The target is a Bacillus protein known as group-specific protein, and the sequence used here may be a single domain of it. The site is a helical stretch and the strands beside it, approached by an antibody Fv.

Target: MTNKVKIVTHSGGVLEVKLEDGKLIDFIQWIEQESSSVFPISVNDKKTIYLTSVSVELFSVDKEEK

Starting antibody: VH: EVQLVESGGGLVQPGGSLRLSCAASGFTFSIYIMNWVRQAPGKGLEWVGQIFIKLLNYTTHYAESVKGRFTISRDDSKNSLYLQMNSLKTEDTAVYYCARRPGPFDKERNYWGQGTTVTVSS VL: DIVMTQTPLSLSVTPGQPASISCKSSQSVQDLNGVTYLNWVLQKPGQSPQRLIYEVSKRASGVPDRFSGSGSGTDFTLKISRVEAEDVGVYYCMQHRDGLTFGQGTKLEIK

This is the structural model for those sequences.
Amino acid sequence: MTNKVKIVTHSGGVLEVKLEDGKLIDFIQWIEQESSSVFPISVNDKKTIYLTSVSVELFSVDKEEK
Amino acid sequence: EVQLVESGGGLVQPGGSLRLSCAASGFTFSIYIMNWVRQAPGKGLEWVGQIFIKLLNYTTHYAESVKGRFTISRDDSKNSLYLQMNSLKTEDTAVYYCARRPGPFDKERNYWGQGTTVTVSS
Amino acid sequence: DIVMTQTPLSLSVTPGQPASISCKSSQSVQDLNGVTYLNWVLQKPGQSPQRLIYEVSKRASGVPDRFSGSGSGTDFTLKISRVEAEDVGVYYCMQHRDGLTFGQGTKLEIK
């Protein structure tokens, strides 16, 4: 199942991505653990966005039908 | 530090029911997808099913071999995972493991309990 | 359902020699974001399973570097550069992109 996820950073940046359930849960666990690792999100074949847990202010999840 | 302890196994007749429990500790249970995995005597590991987290409406998925007979549930307030097994068959005889889905950057080797034995025979 | 197929199902190896195990998935185990949810798990005699390799090639904590994983797409390989007596057991490839499904297992024995 694919989820539309909107991530808002403290600097005011907005990232809108599609995450499958597994990656979404990975993201939630990474936030909960306050990990010092960067979290990679590949947005296409050529671009990966790397997040730091401290930069994420909030996120929202819109569940999509298959 | 992750601990998963299964219980509730035993001997049951075909057509009977049994409820397994898994007590979790050492991690934030409520944010992990949890699985049941079984191993028949002398056989390989077979996935039974999974249950998602609250954010994903506790959605469950099952292997075809158990669909309609087994029900997975969880109680996040008790850090507990459950497997209700109904209409048991002799081919359900196995050791049943509780397994946590691995998290990101997780380097731990042990996401499994020690297992609880279910024997279905006349 | 994603089906995992291992070869060989049994392997008998002289200590110090290499071993190689192949795993094929019926469909991609890589998600939309490029994460490949492929693991190798070892079950030693009389023990619960333990993870050896995650994300195709990354070793779990405390796993010796003689274990290596590789692969892409639907084809994956576990290699043991020099088999030791403590390596006996059953090796499973496992995916967790969708469910948590296993190959048939490869039994490793020392001859």

All structures and effects on binding are a prediction model's estimates, presumably reasonable but never measured. Residues are numbered sequentially along each chain, without an antibody numbering scheme. Each round modifies the current lead, initially the starting antibody, and mutations carry forward only if they rank better.

## Round 1: heavy-chain L56→Q + light-chain R97→A

Heavy-chain L56 rests against target D21 and I25, while light-chain R97 forms a salt bridge with target E20. With both replaced, predicted affinity falls. The variant cannot be placed reliably, and lost nonpolar contact, lost charge pairing or both could be responsible.

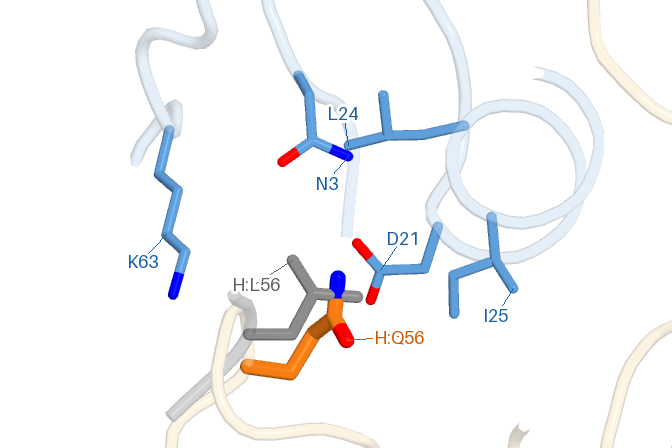
Heavy-chain L56→Q near target D21, L24 and I25, with the old side chain gray, the new one orange and target residues blue. The close-ups each come from a single predicted structure, whose polar contacts are dashed; only those that persist from model to model count as bonds in the text.

## Round 2: heavy-chain F105→R

F105, in CDR-H3, lies against target W30, S37 and F39. The arginine variant ranks worse. Its placement is uncertain, but a flexible, charged side chain is probably a poor partner for this aromatic patch.

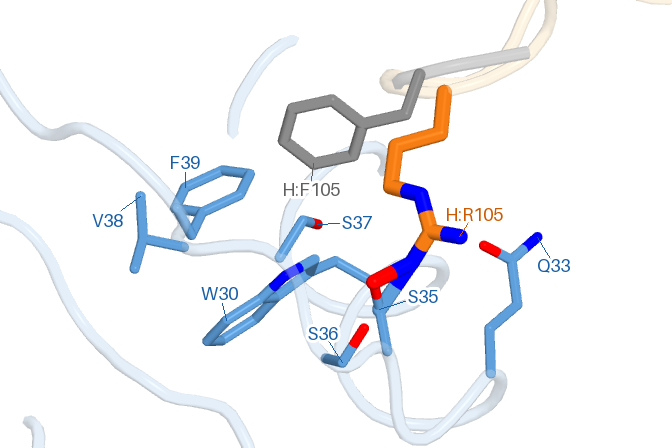
Heavy-chain F105→R beside target W30, S37 and F39.

## Round 3: heavy-chain F105→H

Histidine keeps a ring where phenylalanine meets target W30, S37 and F39. The design is predicted to bind worse. No dependable geometry emerges, though both substitutions suggest that the patch prefers a nonpolar partner.

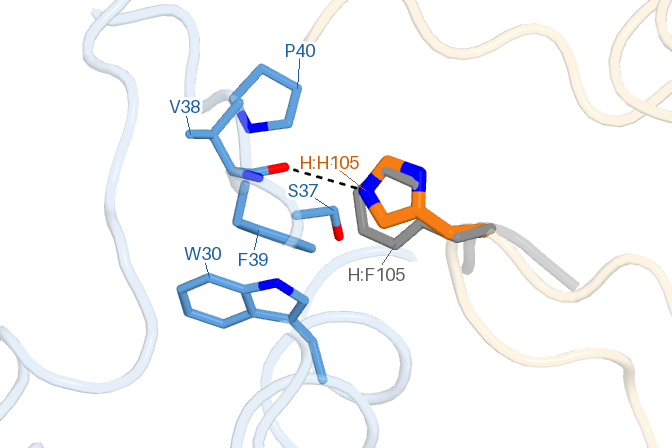
Heavy-chain F105→H with target W30, F39 and P40.

## Round 4: heavy-chain R101→L

R101 touches target G22 and makes a salt bridge with D26 on the helix. Leucine leaves the antibody less likely to bind, by the model. Its contacts are unresolved, but the missing positive charge is a plausible cause.

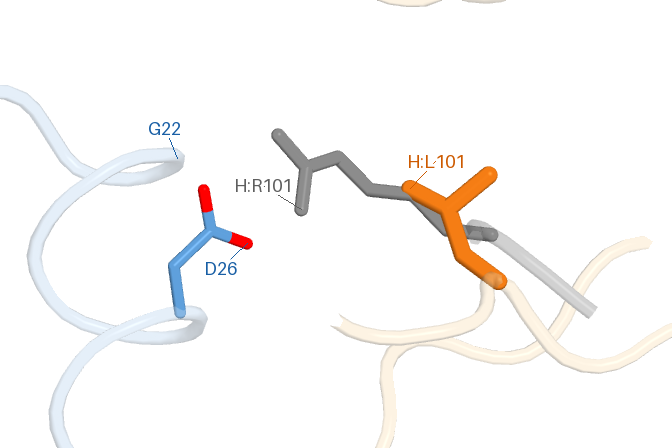
Heavy-chain R101→L facing target G22 and D26.

## Round 5: light-chain L32→I

L32, in CDR-L1, contacts target E20 and holds it through a backbone hydrogen bond. Predicted affinity rises, and this variant becomes the current lead. Isoleucine keeps both interactions and also reaches target K18. Its β-branched shape, forking next to the backbone, may favor an extended conformation suited to pairing with the target strand.

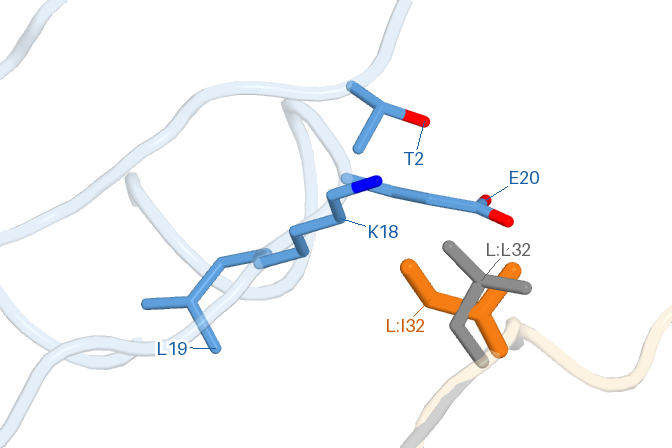
Light-chain L32→I alongside target K18, L19 and E20.

## Round 6: heavy-chain R101→N + G103→V

R101 meets target G22 and pairs with D26, while G103 only grazes target D26 and Q29. The double mutant ranks far worse and has no trustworthy placement. Asparagine cannot preserve the salt bridge, and valine may crowd or strain the loop, but their effects cannot be separated.

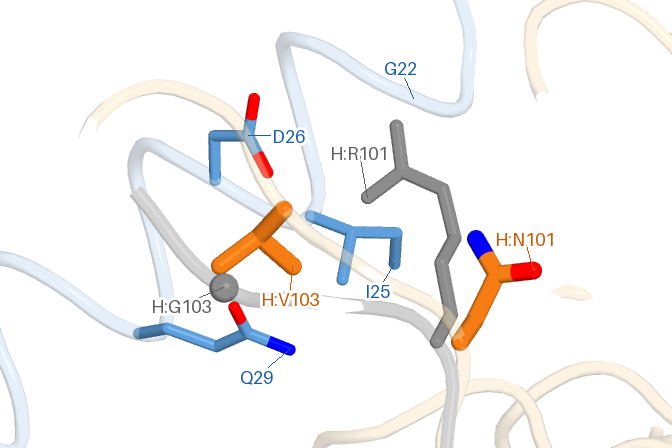
Heavy-chain R101→N + G103→V, laid onto the earlier design's pose, near target G22, D26 and Q29.

## Round 7: heavy-chain Y32→N

Y32, in CDR-H1, leans on target Q29 and hydrogen-bonds to target Q33. The variant is predicted to bind better and takes over as the current lead. Asparagine hydrogen-bonds to Q29 instead, suggesting that a compact amide suits this polar part of the helix. Elsewhere, heavy-chain P104 loses contact with target Q29, and light-chain D31 comes close to the like charge of target E20.

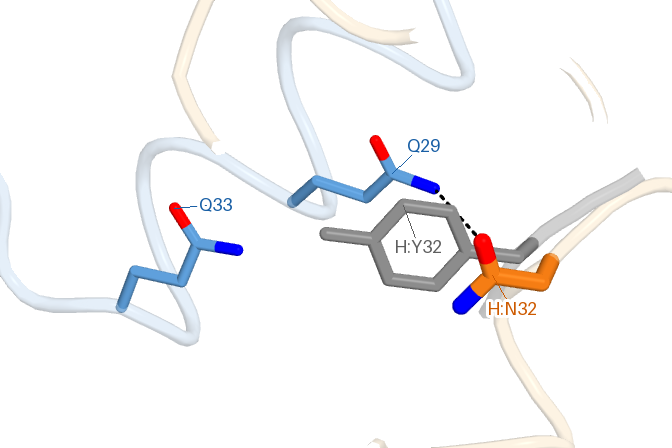
Heavy-chain Y32→N with target Q29 and Q33.

## Round 8: light-chain I32→Y

I32 touches target K18 and E20, with a backbone hydrogen bond to the latter. With tyrosine, predicted affinity falls. Contact with E20 survives, but the hydrogen bond and K18 contact disappear, although light-chain N33 gains a backbone bond to target S42. The bulky ring may disturb the loop's alignment with the strand.

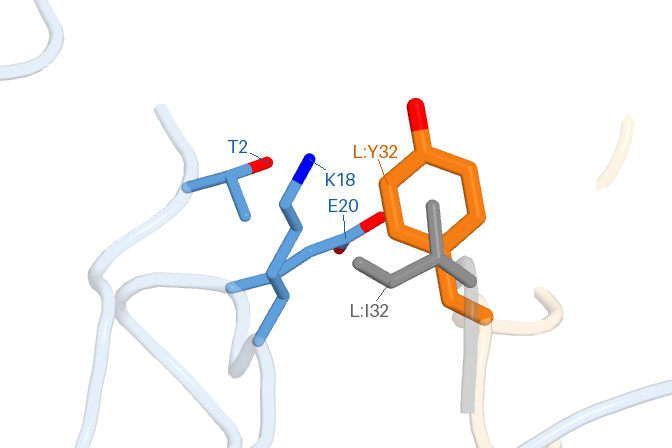
Light-chain I32→Y near target T2, K18 and E20.

## Round 9: light-chain Y37→E

Y37 hydrogen-bonds to the backbone of target K23. Glutamate ranks worse. It loses that bond and puts a negative charge near target D26, which probably repels it. Light-chain D31 also parts from target E20, and light-chain N33 trades a hydrogen bond to target K18 for another to S42.

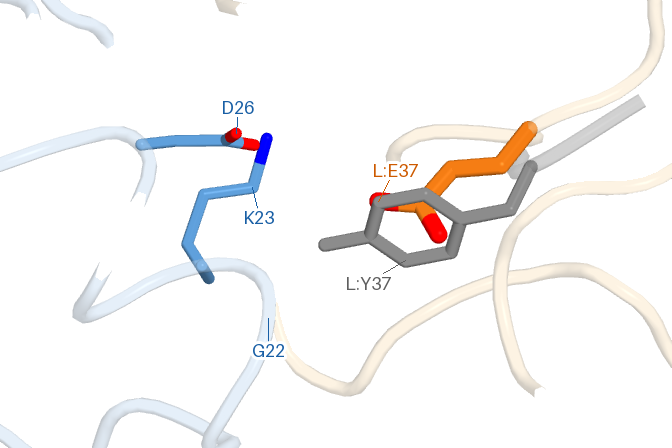
Light-chain Y37→E beside target G22, K23 and D26.

## Round 10: light-chain N33→Q

N33 touches target K23 and hydrogen-bonds to the target backbone at K18 and S42. By the model, the glutamine variant is more likely to bind, and it becomes the current lead. Glutamine gives up the K18 bond, keeps the one to S42, adds one to K23 and fits against target L19, K23 and S42. Its extra methylene apparently helps it span helix and strands.

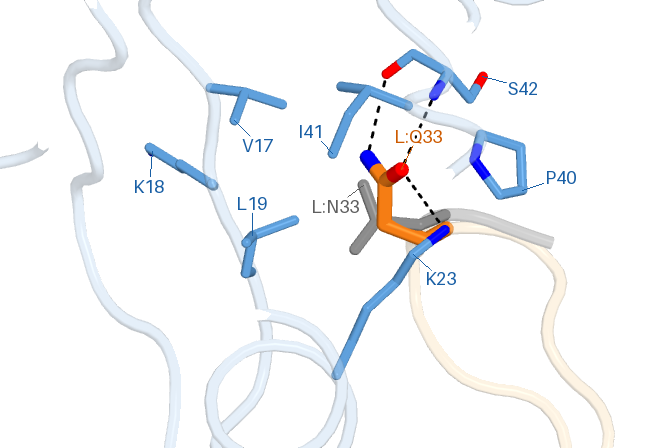
Light-chain N33→Q among target K18, L19, K23 and S42.

## Round 11: light-chain Y37→H

Histidine replaces the tyrosine that bonds to the backbone of target K23. Predicted affinity falls sharply. The new ring makes no lasting target contact, and light-chain V35 loses touch with K23, though light-chain Q33 gains a bond to the backbone of target K18. Histidine is probably too short to stand in for the tyrosine hydroxyl.

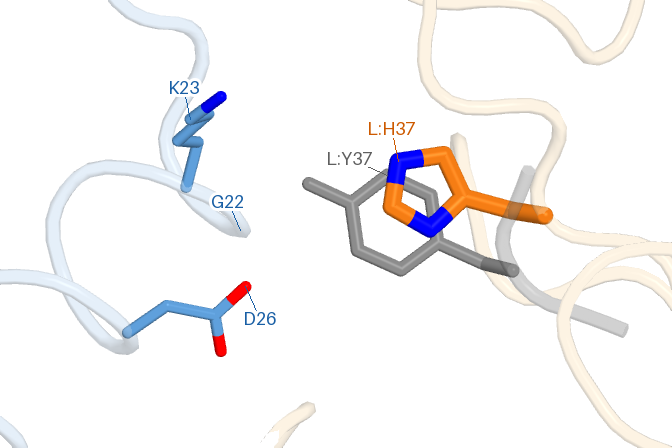
Light-chain Y37→H with target G22, K23 and D26.

## Round 12: heavy-chain R101→N + light-chain D31→K

Heavy-chain R101 engages target G22 and D26, while light-chain D31 sits against the similarly charged target E20. The pair is predicted to bind far worse, with no reliable arrangement of the complex. Losing the D26 salt bridge is a likely contributor, and the effect of lysine alone remains unknown.

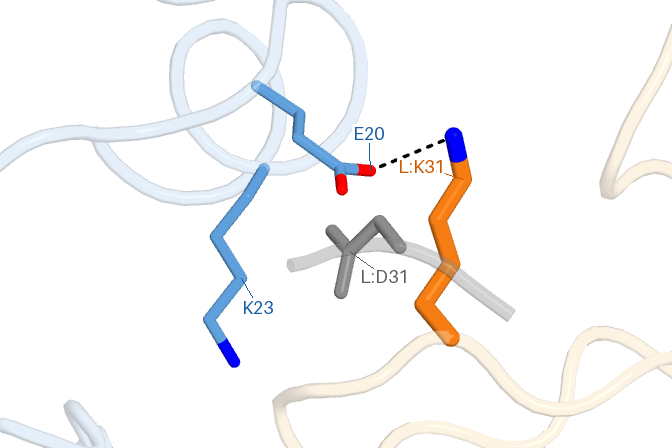
Light-chain D31→K near target E20 and K23.

## Round 13: heavy-chain R101→M

Methionine puts a long, uncharged side chain where arginine meets target G22 and D26. The variant ranks worse. Methionine finds no stable contact, which suggests that length cannot replace arginine's charged, hydrogen-bonding tip.

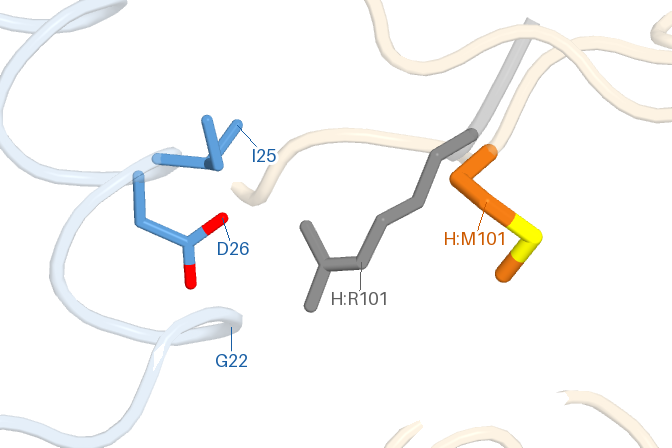
Heavy-chain R101→M facing target G22, I25 and D26.

## Round 14: heavy-chain L56→F + light-chain I32→L

Heavy-chain L56 contacts target D21 and I25, and light-chain I32 contacts target K18 and E20. The combination is less likely to bind, by the model. Phenylalanine additionally reaches target L24, but leucine retains only the backbone bond to E20, and light-chain Q33 loses its hydrogen bond to target K23. Undoing round 5 may explain the decline, although phenylalanine is not tested alone.

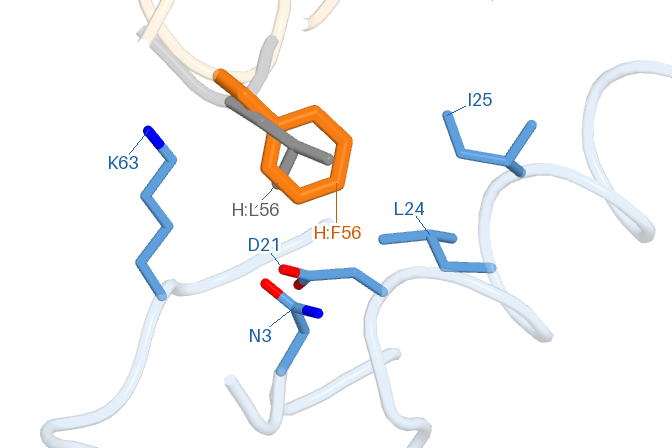
Heavy-chain L56→F beside target D21, L24 and I25.

## Round 15: light-chain I32→T

Threonine is smaller and more polar than the isoleucine lying against target K18 and E20. Predicted affinity is about unchanged, so the current lead keeps isoleucine. Threonine preserves only the backbone bond to E20. Light-chain Q33 loses its bond to target K23, while heavy-chain R101 gains one to the backbone of target G22. Since threonine is also β-branched, shape may matter more here than nonpolar contact.

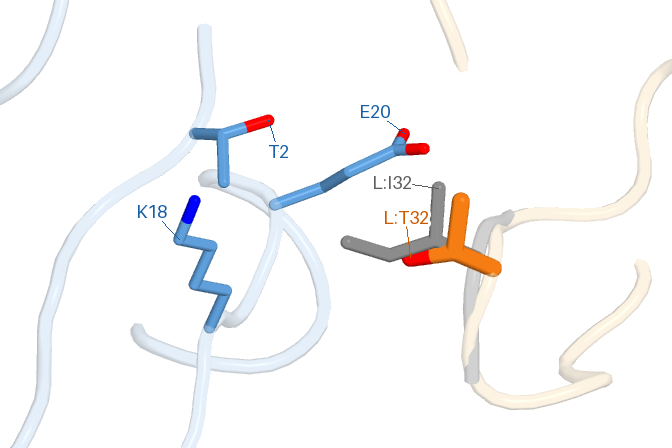
Light-chain I32→T near target T2, K18 and E20.

## Round 16: heavy-chain I33→V + F52→L

I33 rests on target I25, and F52 on target D21. The variant with both smaller residues ranks better and becomes the current lead. Valine still meets I25, while leucine scarcely reaches D21. Heavy-chain L55 gains contact with target V61, and heavy-chain R101 hydrogen-bonds to the backbone of target G22. Reduced bulk may let neighboring residues settle closer, but neither mutation can be credited alone.

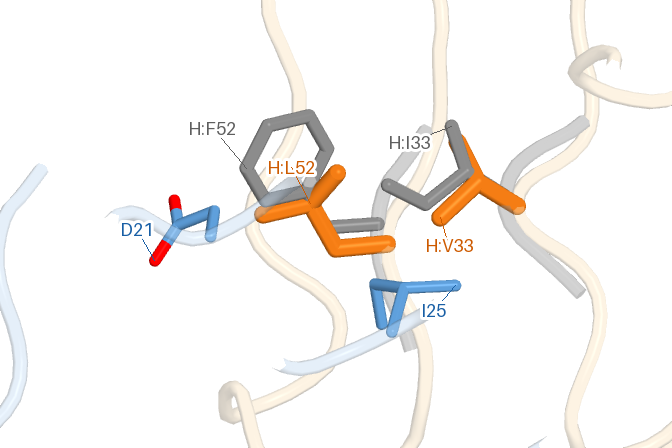
Heavy-chain I33→V + F52→L with target D21 and I25.

## The resulting design

The round 16 variant is the best overall and ranks far better than the start, with a modelled interface of moderate confidence. It carries heavy-chain Y32→N + I33→V + F52→L and light-chain L32→I + N33→Q.

Final antibody: VH: EVQLVESGGGLVQPGGSLRLSCAASGFTFSINVMNWVRQAPGKGLEWVGQILIKLLNYTTHYAESVKGRFTISRDDSKNSLYLQMNSLKTEDTAVYYCARRPGPFDKERNYWGQGTTVTVSS VL: DIVMTQTPLSLSVTPGQPASISCKSSQSVQDIQGVTYLNWVLQKPGQSPQRLIYEVSKRASGVPDRFSGSGSGTDFTLKISRVEAEDVGVYYCMQHRDGLTFGQGTKLEIK

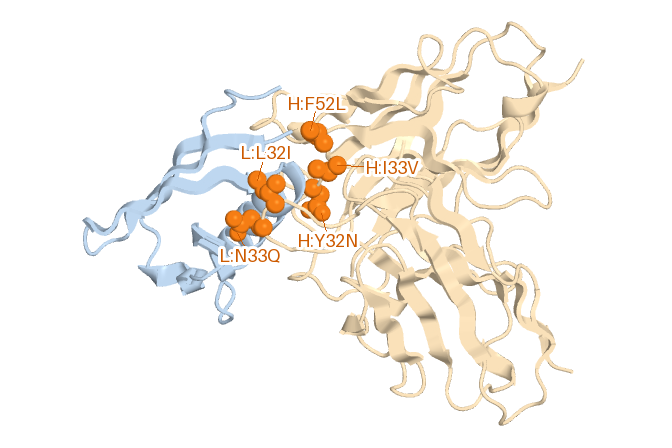
The final complex, with the target pale blue, the antibody pale orange and side chains that differ from the start as orange spheres.

## What this target wants

The predictions favor three anchors: arginine at heavy-chain 101 to pair with target D26, phenylalanine at heavy-chain 105 against target W30 and F39, and tyrosine at light-chain 37 to reach the backbone of target K23. Every variant that replaces one of them ranks worse.

Around these, the model prefers a β-branched residue at light-chain 32 that keeps the backbone bond to target E20, glutamine at light-chain 33 between target K23 and S42, and asparagine at heavy-chain 32 beside target Q29. Modest aliphatic side chains at heavy-chain 33 and 52 are favored as a pair. The case for keeping heavy-chain L56 near target I25, and light-chain R97 opposite target E20, rests only on combined mutations.

The predictions argue against removing the positive charge that faces target D26, placing an acid near it, or offering polar side chains to the aromatic patch. They also disfavor a bulky ring at light-chain 32 and a shorter side chain at light-chain 37.